# Fitting a minibinder to a peanut helical domain

The surface covered by this binder is mostly helical, with exposed aromatic and aliphatic side chains lying among lysines and arginines. It belongs to a Sey1/RHD3-like three-helix bundle domain-containing protein from peanut, Arachis hypogaea.

Target sequence: MANMTTGIESETIESHASSVHDTKLSEITTKFEKQLAKGLIEPVESLFEAGGKDTWVSIRKLLKRETEAAVTELSACISGFELDEETVERMQQSLRDYAKQIVANKAKEESGKILIRMKDRMPEDNINIL

The starting design was an 80-residue minibinder that met this surface through its first and third helices.

Starting sequence: MTIREYYEMIIEGIDYNIKRNKKKGDAKSKRHIKALRRVRRNLVKAFRKLVAKGIAAADEFFAALGEAADVLIDVMFGNN

Co-folded model of the target and the binder:
Amino acid sequence: MANMTTGIESETIESHASSVHDTKLSEITTKFEKQLAKGLIEPVESLFEAGGKDTWVSIRKLLKRETEAAVTELSACISGFELDEETVERMQQSLRDYAKQIVANKAKEESGKILIRMKDRMPEDNINIL
Amino acid sequence: MTIREYYEMIIEGIDYNIKRNKKKGDAKSKRHIKALRRVRRNLVKAFRKLVAKGIAAADEFFAALGEAADVLIDVMFGNN
Repeated sequence: MANMTTGIESETIESHASSVHDTKLSEITTKFEKQLAKGLIEPVESLFEAGGKDTWVSIRKLLKRETEAAVTELSACISGFELDEETVERMQQSLRDYAKQIVANKAKEESGKILIRMKDRMPEDNINIL
Repeated sequence: MTIREYYEMIIEGIDYNIKRNKKKGDAKSKRHIKALRRVRRNLVKAFRKLVAKGIAAADEFFAALGEAADVLIDVMFGNN
């Protein structure tokens, strides 16, 4: 029935389609942020706990692997949207920034744990033995 | 992890990234190396004070440690 709406109804239909795309893009971004958190938080924590010579080599490899996977999958998910190149780049960069923040937060947490332990368990004289 | 072990882990991360950036040779990598060397020098100096003076040098040490970790993570991603 009636294949075209009035100008007002046509604008409403286009506005709904645009709003649906924006909502879906936000959901896609959130999905991949959760994927990054799941893939990085516990493994990075385990790498800090293990410590040792190759810790940062392992963190970098993990970070590159998880971030590139998330960015690639994000790009595939949004390939059907009519997005300009700058918008795609911003979404990709936001995932890279999110992954970086996860590692930065874990490094700060580890440093804080060490400071607390130093104040609670290692009297001033014991610091010189460390 | 002990304070010495964490300090040594950060130093090794810095040295790994200096070596990695030397292979690249571009202007961004040279700026990274300069920043890494600066925070490394400050951190080594702060650790020596911590060993010599104990808890009295802790604030300076953890400030240097935090800055070194921040630079290390920034360089590791090369994200601007």

All structures and effects described here are computed predictions, untested in the laboratory. Each variant made one replacement in the parent sequence, meaning the best design up to that point.

## Around the target's R60

The first replacement, N79->D, put a negative charge in the binder's tail, where asparagine had only grazed the target's Q93. Under this variant, interaction with the target was predicted to be essentially unaffected, so the parent sequence stayed. The aspartate merely brushed the target's R60, probably too loosely for the opposite charges to matter.

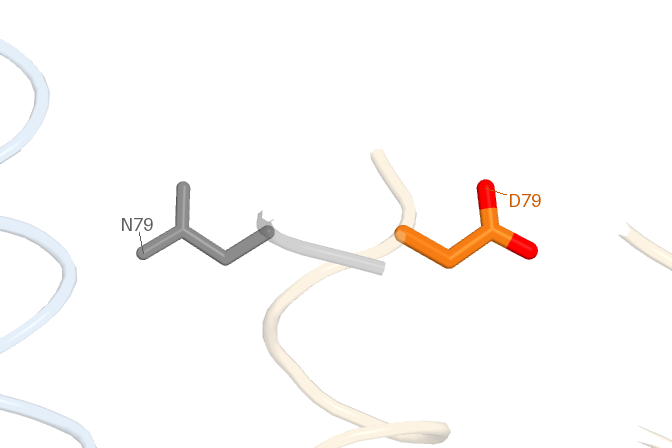
N79->D with the old binder laid onto the new pose, the old side chain gray and the new one orange; target residues, blue in close-ups, are too distant to be drawn here. In every panel, a dashed line is a polar contact in that particular model; the text follows the consensus of the predictions, so the two can differ.

R20, in the binder's first helix, lay against the target's R60 despite their shared positive charge. R20->Q made it neutral and shorter. This probably impaired binding, according to the prediction, and was dropped. Glutamine found no lasting contact, suggesting that the lost packing outweighed any relief from repulsion.

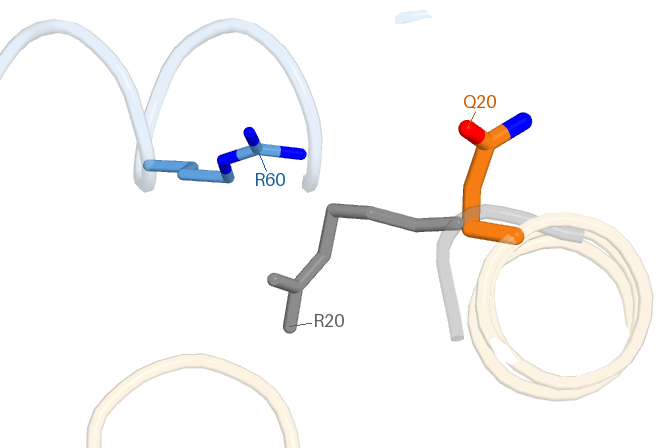
R20->Q beside the target's R60.

In the third helix, M76->S trimmed a methionine that rested on the target's W56 and R60. The binder bearing it was predicted to perform like the parent sequence, which was retained. Serine gave up that packing but made a backbone hydrogen bond to R60, which may have compensated.

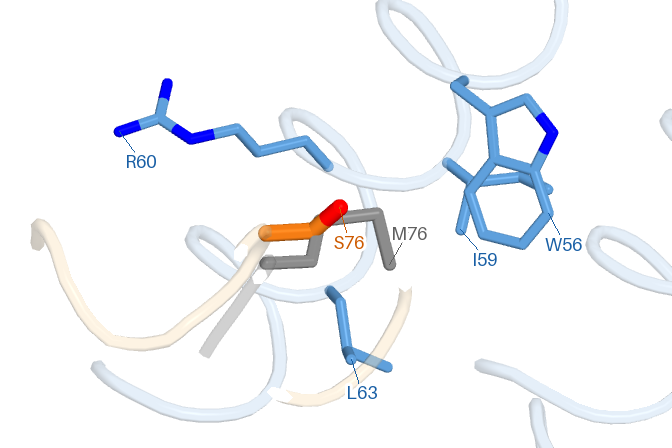
M76->S with the target's W56, I59, R60 and L63.

R20->Y exchanged the arginine lying against the target's R60 for a neutral aromatic ring. Interaction with the target was predicted to be favoured, and this variant became the parent sequence. Tyrosine preserved the packing, and the binder's Y16 gained a hydrogen bond to R60. Aromatic rings make good partners for arginine's flat charged group, which may explain the gain.

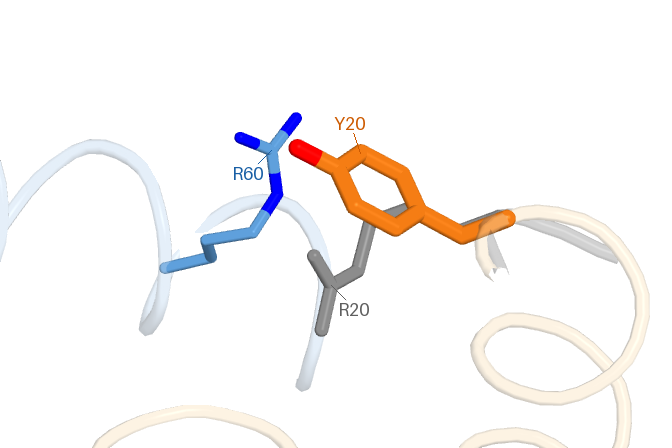
R20->Y beside the target's R60.

Y16 now touched the target's V57 and R60 while hydrogen bonding to the latter. Y16->E substituted an acid. In the model this probably impaired binding, and it was not kept. Glutamate still touched V57 and formed a salt bridge with R60, but that apparently could not replace a ring lying along the arginine.

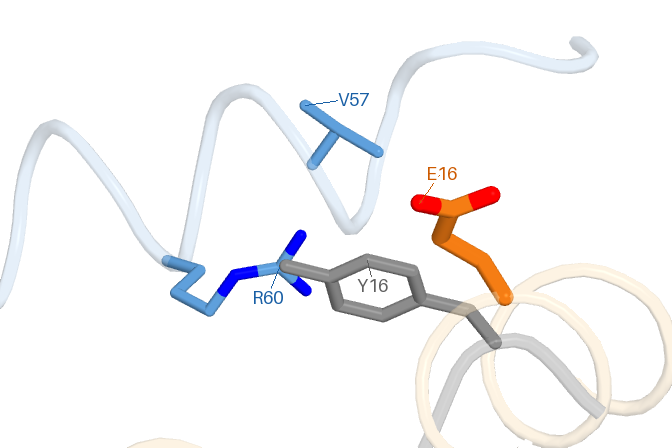
Y16->E with the target's V57 and R60.

## The patch around the target's W56 and L63

F77->G removed a third-helix ring that sat among the target's I59, R60, L63 and K100. The binder bearing it underperformed the parent sequence in the prediction and was set aside. Glycine hardly reached L63 and K100. The binder's N79 picked up contacts with R60, but these seemingly did not make up for the uncovered hydrophobic surface, and glycine also tends to loosen helices.

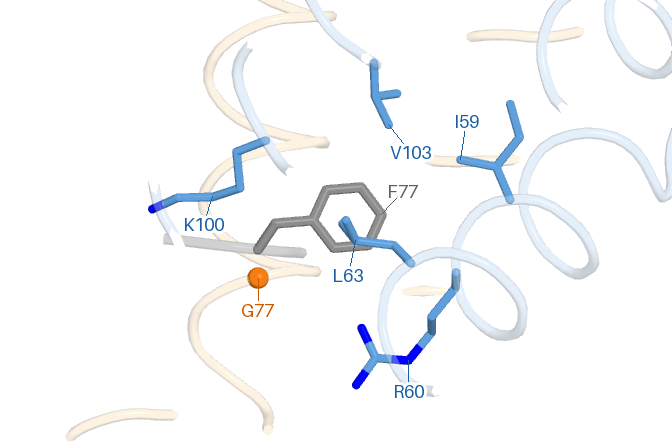
F77->G with the target's I59, R60, L63, K100 and V103.

M76->Y placed a ring where methionine had lain across the target's W56 and R60. Interaction was predicted to be strongly disfavoured, so methionine stayed. Tyrosine touched the same residues, but the binder's Y16 lost its hydrogen bond to R60. Since serine had been tolerated here, the likely trouble was rigid bulk disturbing the arrangement around that arginine.

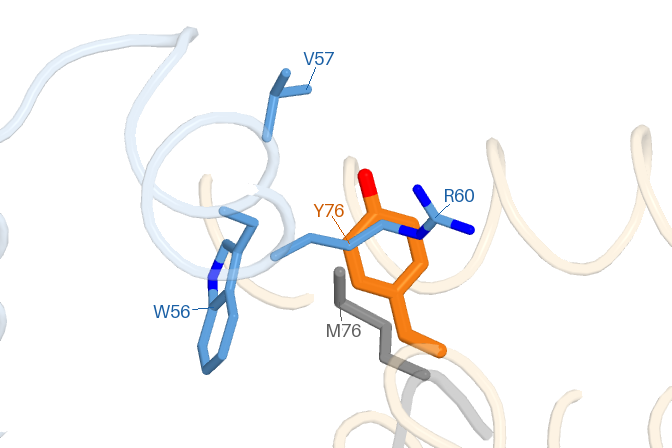
M76->Y with the target's W56, V57 and R60.

I10->F enlarged a first-helix side chain that also leaned on the target's W56. It probably made no difference to modelled binding and was not carried forward. Phenylalanine remained against W56, and the binder's A69 gained contact with that tryptophan while M9 lost it. These shifts may have cancelled out.

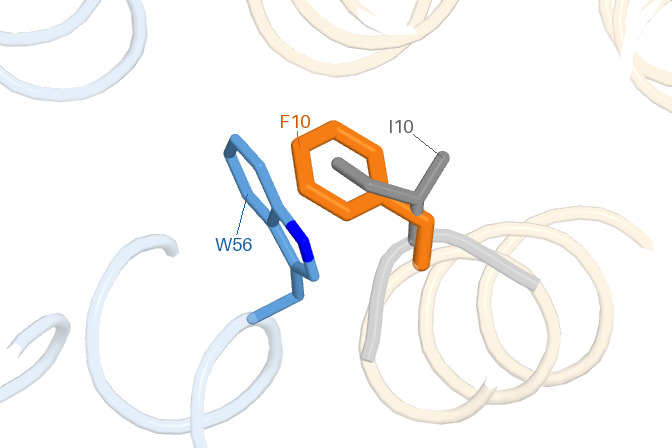
I10->F beside the target's W56.

Y16->W offered a larger ring in place of the tyrosine that covered the target's V57 and hydrogen bonded to R60. This binder was predicted to fall far short of the parent sequence and was discarded. Tryptophan lay against both residues without making the hydrogen bond, suggesting that aromatic surface alone was insufficient.

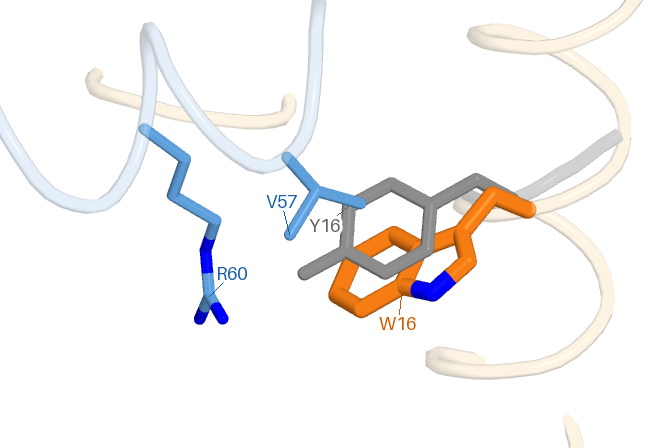
Y16->W with the target's V57 and R60.

Y16->S kept a hydroxyl but removed the ring that spanned the target's V57 and R60. Under this variant, the computed interaction was disfavoured, and tyrosine remained. Serine only skimmed V57, presumably being too short to bring its hydroxyl to R60. The binder's F77 also lost contact with the target's I59 and R60.

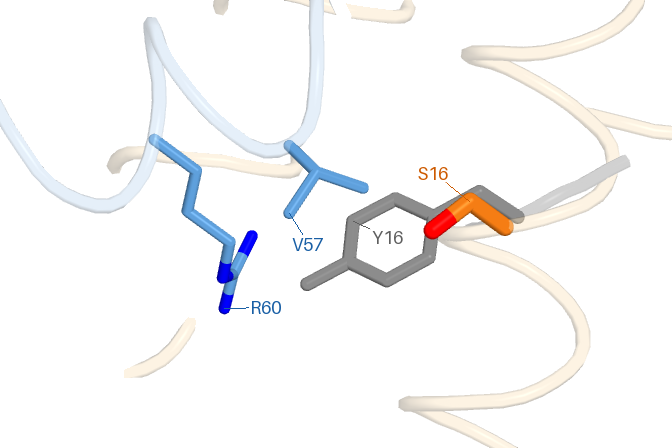
Y16->S with the target's V57 and R60.

## From the target's S111 across to L63

L65, in the binder's third helix, made only glancing contact with the target's S111. L65->R lengthened it and added a charge. The resulting binder was predicted to perform like the parent sequence, so leucine stayed. Arginine hydrogen bonded to S111 and lay against the target's L115, but the binder's M1, I3 and Y6 lost or exchanged partners, perhaps offsetting the gain.

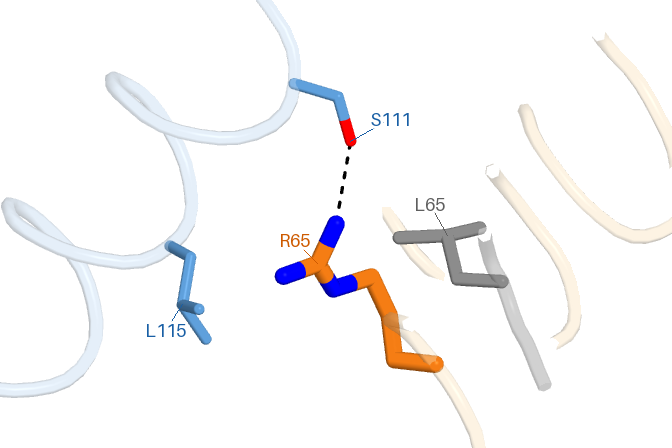
L65->R with the target's S111 and L115.

Y16->F removed just the hydroxyl from the tyrosine beside the target's V57 and R60. The prediction was that this probably impaired binding severely, and it was rejected. Phenylalanine still touched V57 but lost both the hydrogen bond and the packing with R60. The hydroxyl thus seemed to hold ring and arginine together, although the contacts did not explain why serine had cost less.

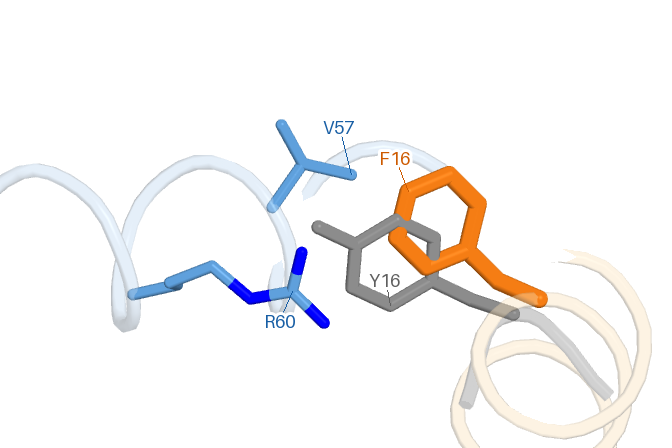
Y16->F with the target's V57 and R60.

L72->I moved the branch point of a third-helix side chain resting on the target's W56. The binder bearing it underperformed the parent sequence in the model and was dropped. Isoleucine still reached W56, but the binder's M9 no longer packed there, and its Y6 left the target's F48. The shape of leucine may have mattered for seating the first helix alongside it.

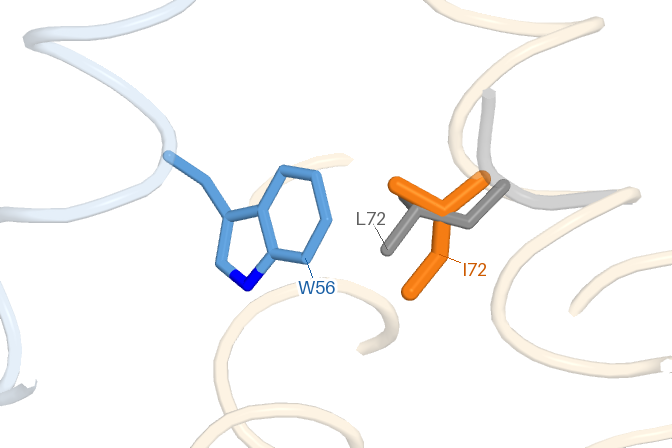
L72->I beside the target's W56.

F77->Y added a hydroxyl to the ring nestled among the target's I59, R60, L63 and K100. Interaction was predicted to be heavily disfavoured, and phenylalanine was retained. Tyrosine kept L63 and K100 but left I59 and R60 for the target's T67 and R96. A plausible reading is that the polar tip did not fit the hydrophobic site and displaced the ring.

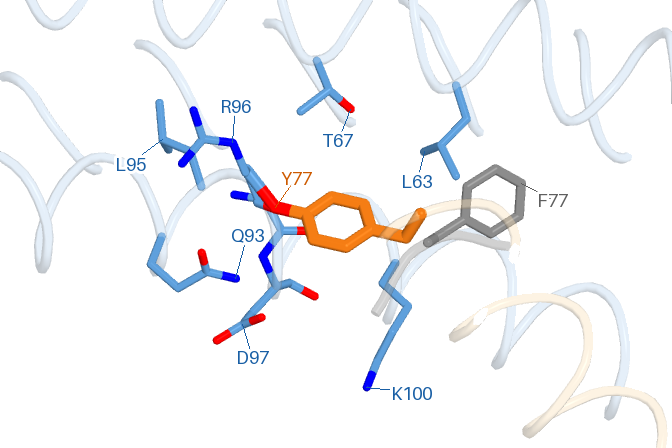
F77->Y with nearby target residues, including L63, T67, R96 and K100.

## The target's C-terminal stretch

I55->R put a long, charged side chain in the binder's third helix, where isoleucine had touched the target's M118, K119 and P123. By the prediction this probably improved binding, and the variant became the parent sequence, keeping Y20. Arginine lay against P123 and hydrogen bonded to its backbone.

The pose also shifted. The binder's I3 moved from the target's I114 to M122, while its Y6 left the target's F48, met M118 and hydrogen bonded to S111. Loops often expose backbone carbonyls that arginine can reach, so this bond may have helped, though its effect could not be separated from the shift.

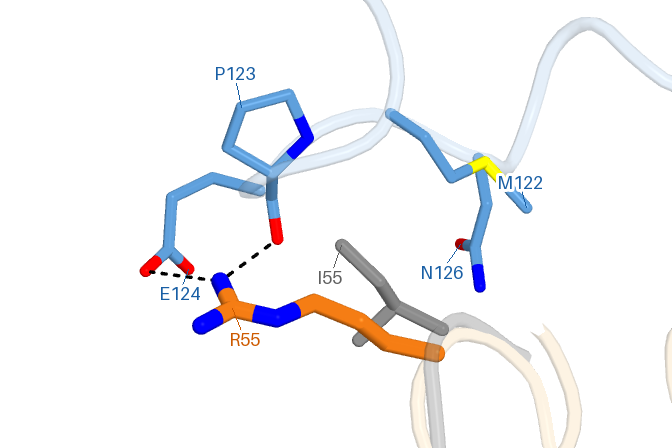
I55->R with the old binder laid onto the new pose, showing the target's M122, P123, E124 and N126.

R4->M took the charge off a first-helix residue that touched the target's L130. This binder was computed to perform like the parent sequence and was not adopted. Methionine made no persistent contact, and the binder's I3 slipped off the target's M122, suggesting that these peripheral contacts contributed little.

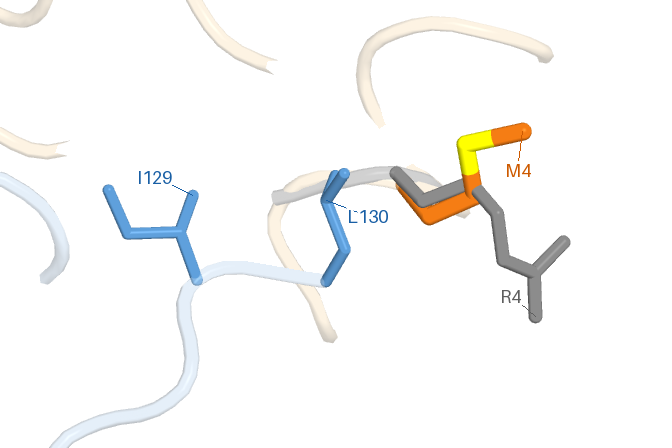
R4->M with the target's I129 and L130.

## Back at the target's R60 and W56

Y20->K returned a positive charge to the position where tyrosine lay on the target's R60. The predicted interaction was about the same, and tyrosine stayed. Lysine packed against R60 despite the like charge, while the binder's Y16 lost some packing. At least in this parent sequence, reaching R60 seemed to matter more than charge; the contacts did not explain why lysine matched tyrosine when arginine had not.

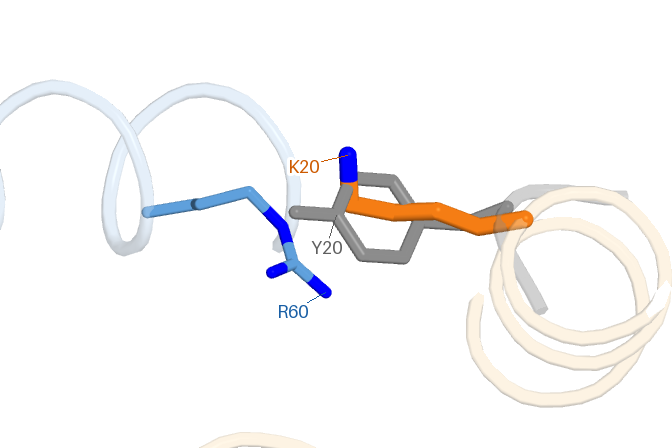
Y20->K beside the target's R60.

L72->Y swapped the leucine against the target's W56 for a larger, polar ring. This probably impaired binding greatly, the model indicated, and it was not kept. Tyrosine both touched W56 and hydrogen bonded to it, but the binder's Y16 lost its own contact there. As with isoleucine, a changed shape may have disturbed the other side chains sharing the tryptophan.

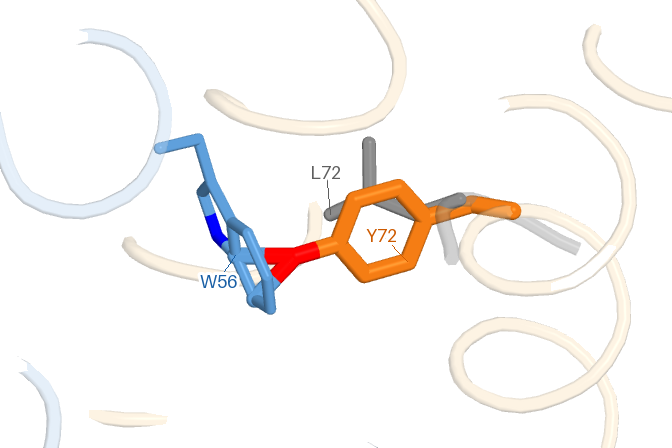
L72->Y beside the target's W56.

## The whole interface

The best design carried R20->Y and I55->R. It was predicted to bind far better than the starting design, and its interface was modelled with confidence.

Final sequence: MTIREYYEMIIEGIDYNIKYNKKKGDAKSKRHIKALRRVRRNLVKAFRKLVAKGRAAADEFFAALGEAADVLIDVMFGNN

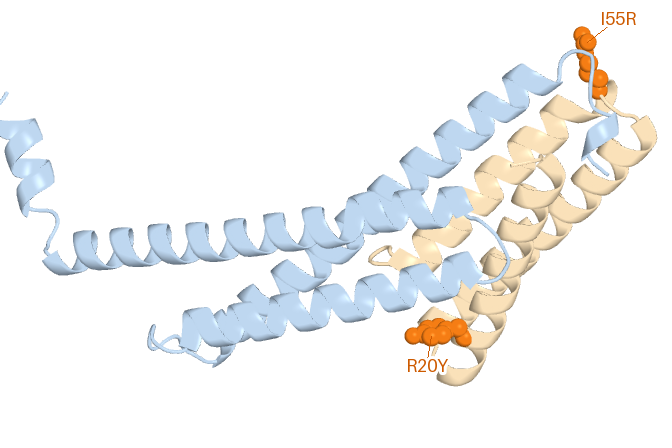
The final complex, with the target pale blue, the binder pale orange and the side chains that differ from the start as orange spheres.

The predictions favoured a closely fitted group of side chains around the target's W56 and R60. Binder position 16 needed tyrosine, apparently for both ring and hydroxyl. Position 72 preferred leucine against W56, and position 77 preferred phenylalanine against the target's I59 and L63. Position 20 did well with a side chain able to lie along R60, tyrosine or, in the later parent sequence, lysine. At the other end, position 55 favoured an arginine reaching the backbone of the target's P123.

Binder positions 4, 10, 65 and 79 each tolerated the one replacement tried, and position 76 accepted serine. The predictions argued against glutamine at 20, glycine at 77 and isoleucine at 72. They argued most strongly against exchanging Y16 for phenylalanine or tryptophan, and against putting tyrosine at 72, 76 or 77.